# A nanobody against an ester cyclase

The starting design is a nanobody that lays its CDR3 across a helix and a strand of the target, an ester cyclase from Actinomycetota, while CDR2 meets a neighbouring loop. Every structure here is a prediction, and every verdict on binding is computed from those structures rather than measured.

Target sequence, possibly a single domain: MADPQTEETRRIVKRFTLDCENDFPLTDPSDESWKDRLWELFEELVHPDIVLHGIPGLTRGYRPWYERFVSVGQNFPDGLTTIDVLTAEGDKATMVWTWEGTHIREVMGAPPTGKRVRVQAVMVQRVEKGKIVEHWVGFDSMRWLEQLGLVGDDLSAIGTGHAVSPPSR

Starting nanobody, numbered sequentially rather than by an antibody scheme: EVQLVESGGGLVQAGGSLGLSCSASGLIFSLAIMGWYRQAPGKQREFVARIYSSGSTLYADTVKGRFTISRDNAKNTVYLQMNSLKPEDTAVYYCSSVTEDYIQYWGQGTLVTVSS

Backbone model:
């Protein structure tokens, strides 16, 4: 069934995901106009009081969520998101996506690691009156940290809490 | 439906050169991000090179200076020129397309064997 609500939900979620990737300038690191374009996208498609699930340290608001996207773009200017699965029904869409990138730029004083990353995530987004109002994500954080060479005592404590080994080995 | 067909694989001596091509159909080629990946026996598939619709290119460090990716939008074809080949370049090479809808498609692969 291709009802109008389902098609609007699909369009908005697809457009948000797609347009966040297209504006990273690979050849000119001094061009930061992509940040303004990304903010325009957030203003258009994301509700200011969006509810966020599954993002560590972040539960509400489009401004702090935008800042997270900016941080990723600064650290991984060659980032690429691809859609593996997109389904929609009513006010919700579900997406499985794959992200890949290389940590090739210094950000906030940290030198580039040169590490290549490829991870998959599952998200659900709820759309209301043309805006994304709620977001759920399940992200393979262990694979991400492993590929950056950061899986170990120090970054397990930073990324997932203070445990340095699983409860059952 | 998107179809990617690689060609040009084969056996080549170390230090030699080989050109791969990938013909694409069922997509708006000029808007697609095209790329090459490779998979050696017992290893995970790894990124080799990517060319964006703008013409900007990106290479894995292991192939920089030796491999060149290019595209011909009139022929819906992406190329990988491989020079100064090494035995560690032996792999099945896969063409990849990321459409303007950001859906990734894969070719069937073409085997490149570099003998010492």

Outside CDR3, the binder's Tyr37 hydrogen-bonds to target Glu100, and its Phe47 rests on target Arg116. Binder Arg50 forms a salt bridge with Glu100, hydrogen-bonds to the backbone of target Asp78 and lies against target Leu80, though it sits near the like charge of Arg116.

Each candidate is built from the incumbent, the best design so far, and compared with it. All replacements are in the binder.

## Contacts along CDR2 and CDR3

Tyr52 in CDR2 leans on target Leu26, while Gln104 in CDR3 touches target Thr82 and hydrogen-bonds to Arg118. Is Y52F with Q104I bad news for binding? Yes, predicted binding suffers. The candidate has no reliable placement on the target. Both replacements remove polar groups, and isoleucine cannot make the bond to Arg118, but their effects cannot be separated.

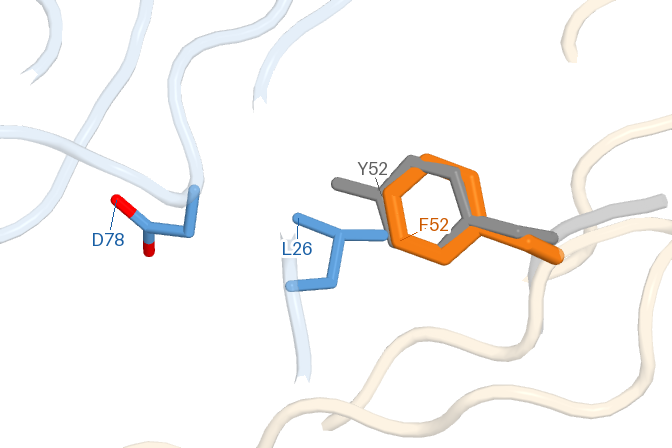
Y52F near target Leu26 and Asp78, with the old side chain gray, the new one orange and target residues blue. Only one of the repeated predictions is pictured each time, with dashes for its possible hydrogen bonds; the description keeps to bonds found in a majority of the models.

Ile33 in CDR1 only grazes target Leu80. What is I33L likely to do to binding when paired with Q104D, at the contact with target Thr82 and Arg118? Likely diminish it. The binding mode becomes uncertain. Aspartate complements arginine in charge but may be too short to reach it, and the leucine could also be responsible.

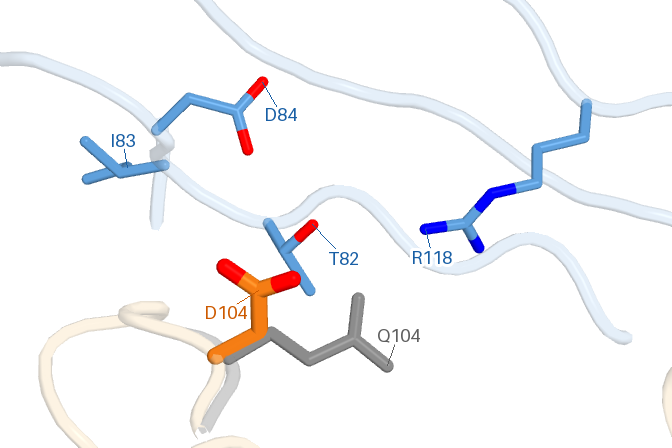
Q104D, overlaid on the earlier pose, with target Thr82 and Arg118.

Tyr102 in CDR3 touches target Leu18, Glu21, Asn22, Leu80 and Thr82. It also hydrogen-bonds to Asn22 and, backbone to backbone, to Ile83. Does Y102S, together with Y52K at the Leu26 contact, push affinity up or down? Down, by prediction. No dependable pose emerges. Two aromatic contacts go at once, and lysine brings a charge beside a hydrophobic residue, so either site could matter.

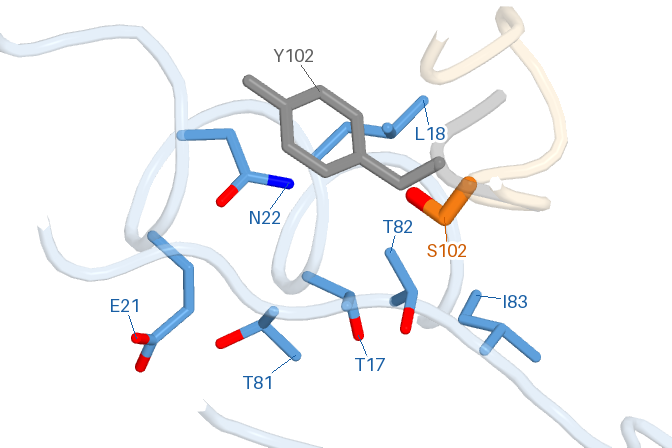
Y102S among target Leu18, Glu21, Asn22 and Ile83.

Ser56 in CDR2 has no lasting target contact, whereas Asp101 in CDR3 forms a salt bridge with target Lys14. Should S56T with D101N be considered a downgrade? Yes, a predicted downgrade, with no settled pose. Losing the charge opposite Lys14 is a plausible cause, although the threonine is not tested separately.

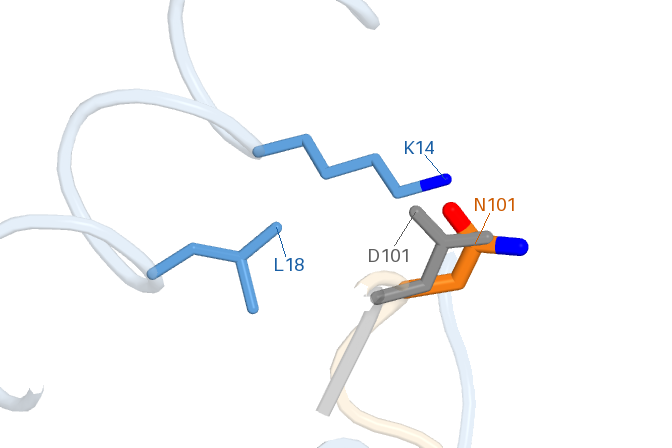
D101N, overlaid on the earlier pose, beside target Lys14 and Leu18.

Leu58 in CDR2 rests against target Asp78. What would you expect from L58Y combined with Y102H, where the ring lies between target Leu18, Asn22 and Leu80? Expect much weaker binding. The candidate cannot be placed with confidence. Tyrosine may crowd the Asp78 loop, or histidine may fit its site poorly.

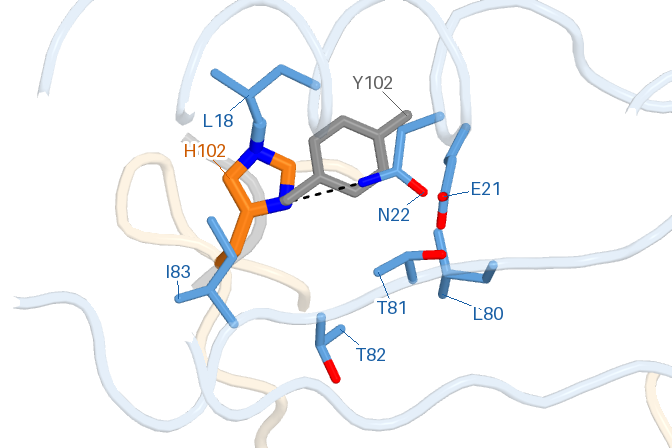
Y102H with target Leu18, Asn22, Leu80 and Ile83.

## The Thr82 strand and the Asp78 loop

Val98 in CDR3 sits on target Thr82, in a strand. Is V98N bad news for binding? Yes, predicted binding suffers badly, and the pose is no longer well defined. This lone replacement suggests that a polar amide is a poor substitute for valine's compact, hydrophobic shape here.

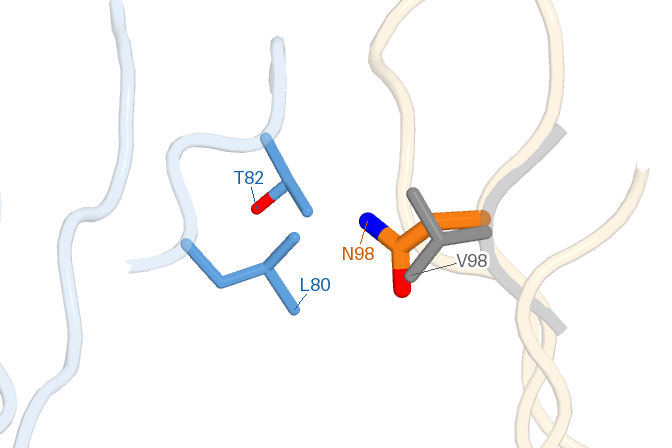
V98N, overlaid on the earlier pose, facing target Leu80 and Thr82.

What is Y52L alone likely to do to binding, given that the tyrosine lies against target Leu26? Likely diminish it. No convincing arrangement is found. Leucine is a reasonable partner for another leucine, so hydrophobic character seems insufficient, and tyrosine's reach, flat ring or hydroxyl may count.

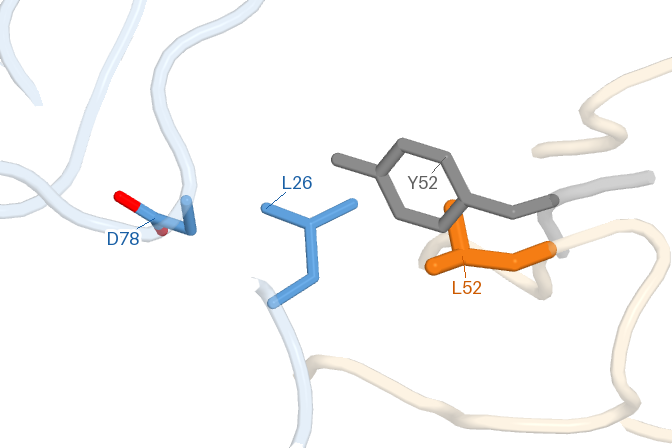
Y52L near target Leu26 and Asp78.

Does L58V, which shortens the side chain resting on target Asp78, push affinity up or down? Up, in the prediction, and this candidate becomes the incumbent. Valine still touches Asp78 and gains no new partner, so the contacts do not explain the improvement.

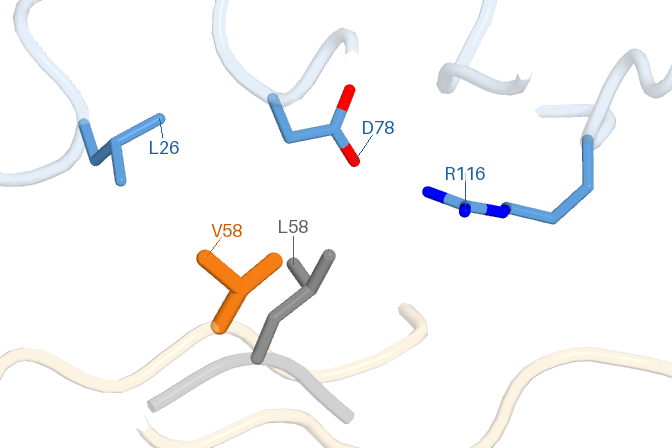
L58V with target Leu26, Asp78 and Arg116.

## CDR3 between helix and strand

In the Val58 incumbent, Tyr102 lies against target Leu18, Asn22 and Leu80 and keeps its backbone bond to Ile83. Should Y102E be considered a downgrade? Yes, a large predicted one, without a trustworthy pose. A carboxylate beside two leucines probably pays heavily for the water it must shed.

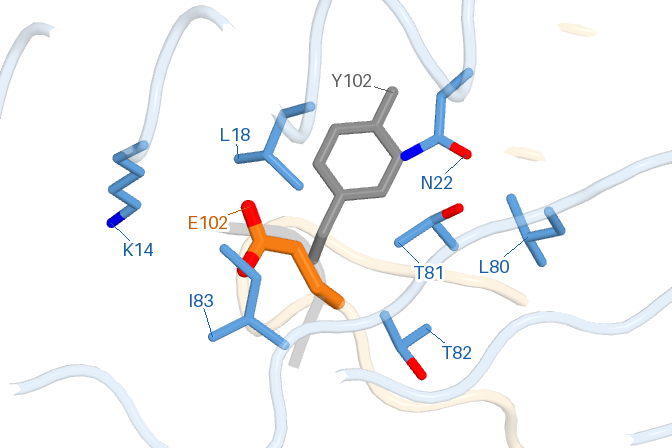
Y102E among target Leu18, Asn22, Leu80 and Ile83.

What would you expect from Y102K at that same site, along with V58L, which restores leucine at the target Asp78 contact? Expect much weaker binding. The placement is again uncertain. Positive charge may suit the leucine-lined site no better than negative charge, though this candidate also gives up the favorable valine.

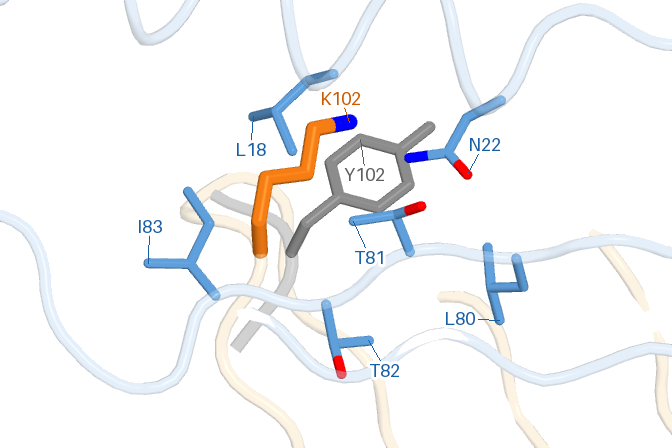
Y102K, overlaid on the earlier pose, with target Leu18, Asn22 and Leu80.

Is Y52M with Y102S bad news for binding, when the two tyrosines cover target Leu26 and the patch around Leu18 and Leu80? Yes, predicted binding suffers greatly, and no clear pose remains. Flexible methionine may be a poor stand-in for a ring, but the serine could equally contribute.

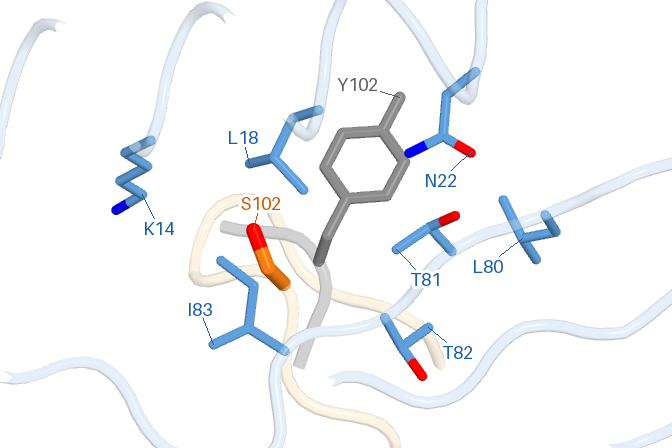
Y102S, overlaid on the earlier pose, near target Leu18, Leu80 and Ile83.

Ile33 brushes target Leu80, and Tyr52 still meets target Leu26. What are I33V and Y52R together likely to do to binding? Likely diminish it sharply. The model offers no firm pose. Every replacement of Tyr52 has accompanied a loss, which casts suspicion on the arginine without clearing the valine.

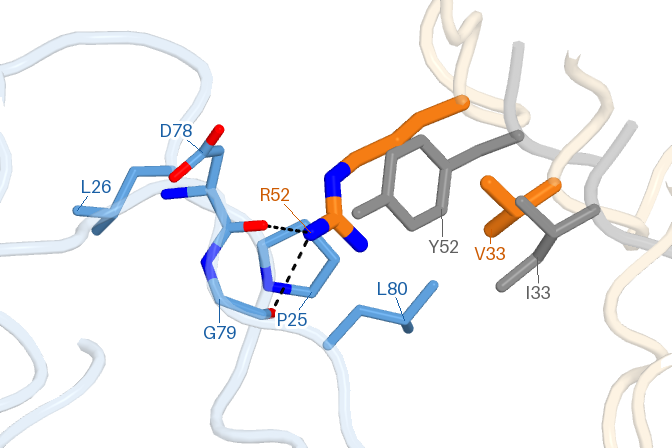
Y52R and I33V with target Leu26, Asp78 and Leu80.

Does Y102W, enlarging the ring that touches target Leu18, Asn22 and Leu80, push affinity up or down? The prediction is far down, with the binding mode unresolved. Aromatic character is evidently not enough. The wider indole may keep the binder's backbone from approaching target Ile83.

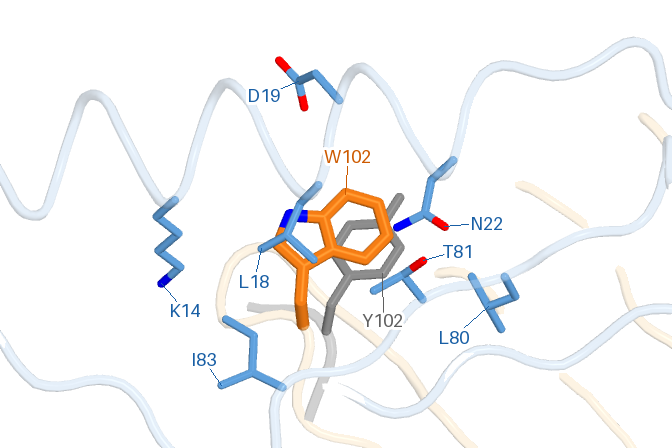
Y102W among target Leu18, Asn22, Leu80 and Ile83.

Should V98I, adding a single carbon to the side chain on target Thr82, be considered a downgrade? Yes, a steep predicted downgrade, and the candidate has no assured position. Isoleucine retains valine's branching and hydrophobicity, so the likeliest inference is that space here is tight.

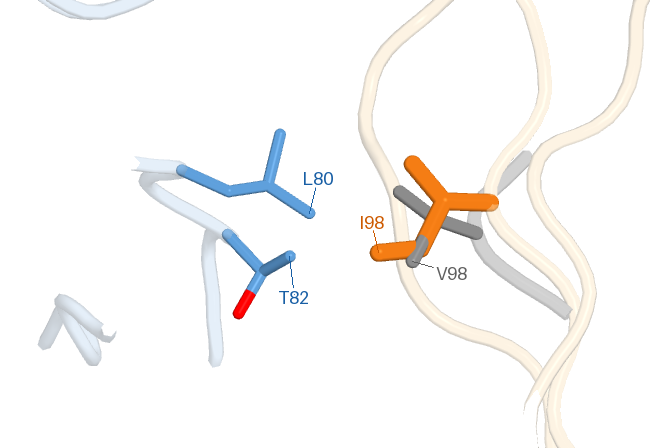
V98I facing target Leu80 and Thr82.

What would you expect from V98L at the target Thr82 contact, combined with Y102W over Leu18 and Leu80? Expect much weaker binding, again without a credible pose. Tryptophan alone already brings a large predicted loss, so this says little about leucine except that it provides no rescue.

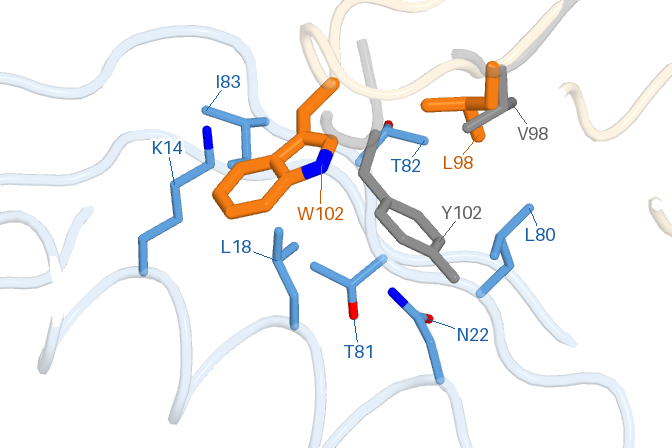
Y102W and V98L, overlaid on the earlier pose, with target Leu18, Leu80 and Thr82.

Asp101 pairs with target Lys14, and Tyr102 supplies both its ring contacts and the backbone bond to target Ile83. Is D101E with Y102G bad news for binding? No, good news: predicted binding rises, and this candidate becomes the incumbent. The pose shifts. Glu101 keeps the salt bridge, and Gly102 keeps the backbone bond while giving up the ring's contacts.

The tyrosine is therefore dispensable in this setting. Glycine may let the loop settle against the strand in a way that even serine does not, while the longer glutamate may help reach Lys14. Neither replacement is tested alone, so the credit belongs to the pair.

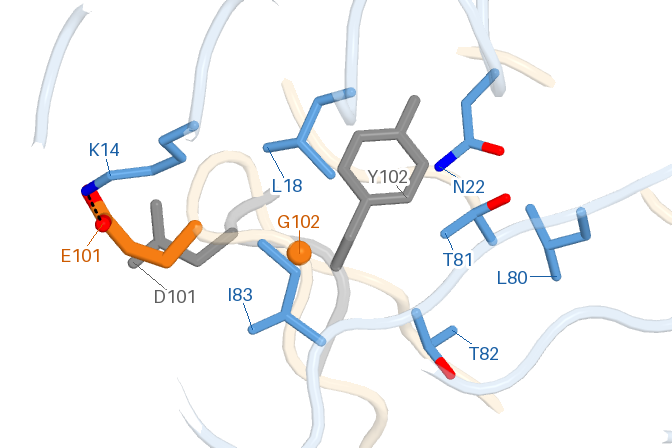
Y102G and D101E with target Lys14, Leu18 and Ile83.

## CDR1 and CDR2

In the shifted pose, Ile33 lies against target Asn22, in a helix. What is I33Y likely to do to binding? Likely very little, and the incumbent stays. Tyrosine keeps the Asn22 contact and also reaches target Leu80. There appears to be room for a ring, but the added contact brings no clear predicted benefit.

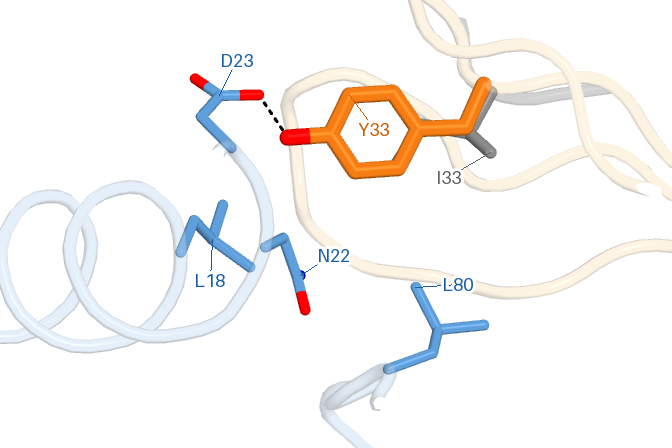
I33Y near target Asn22, Asp23 and Leu80.

Ser53 in CDR2 has no persistent partner, and Val58 now only skims target Asp78. Does S53R with V58L push affinity up or down? Up, by prediction, and both replacements are kept. Arg53 forms a salt bridge with target Asp23, in a loop, and Leu58 regains a fuller contact with Asp78. Either or both could account for the gain. Since valine is preferred in the earlier pose, the best size at position 58 may depend on how the binder sits.

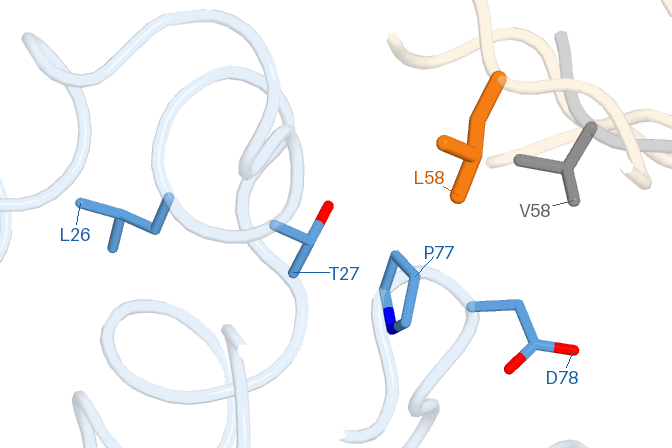
V58L with target Leu26, Thr27, Pro77 and Asp78.

## The complex and what the target wants

The best design carries S53R, D101E and Y102G, with position 58 back at its original leucine. Its predicted binding is far better than that of the start, although the modelled interface is only moderately confident.

Final sequence: EVQLVESGGGLVQAGGSLGLSCSASGLIFSLAIMGWYRQAPGKQREFVARIYRSGSTLYADTVKGRFTISRDNAKNTVYLQMNSLKPEDTAVYYCSSVTEEGIQYWGQGTLVTVSS

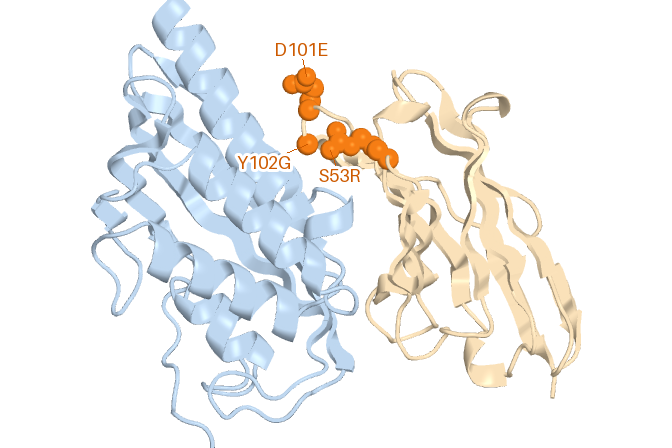
The whole final complex, with the target pale blue, the binder pale orange and side chains that differ from the start as orange spheres.

In CDR3, the predictions favor an acidic residue at 101 facing target Lys14 and a backbone hydrogen bond from position 102 to target Ile83, best achieved with glycine beside Glu101. They favor compact Val98 against target Leu80 and Thr82, with Gln104 retained on Thr82.

In CDR2, they favor Tyr52, now against target Asn22 and Asp23, arginine at 53 opposite Asp23, and a modest aliphatic side chain at 58 on Asp78. Binder Arg50 continues to hold the Asp78 backbone and touch Leu80. In the framework, Tyr37 hydrogen-bonds to target Glu100, Gln44 to the backbone of target Arg116, and Phe47 rests on Asp78, though none of these four binder positions is varied. Position 33 in CDR1 accepts isoleucine or tyrosine against target Asn22.

The predictions argue against a larger or polar side chain at 98, charge or extra bulk at 102, and replacing Tyr52. On the weaker evidence of paired replacements, they also discourage neutralizing position 101 or altering Gln104.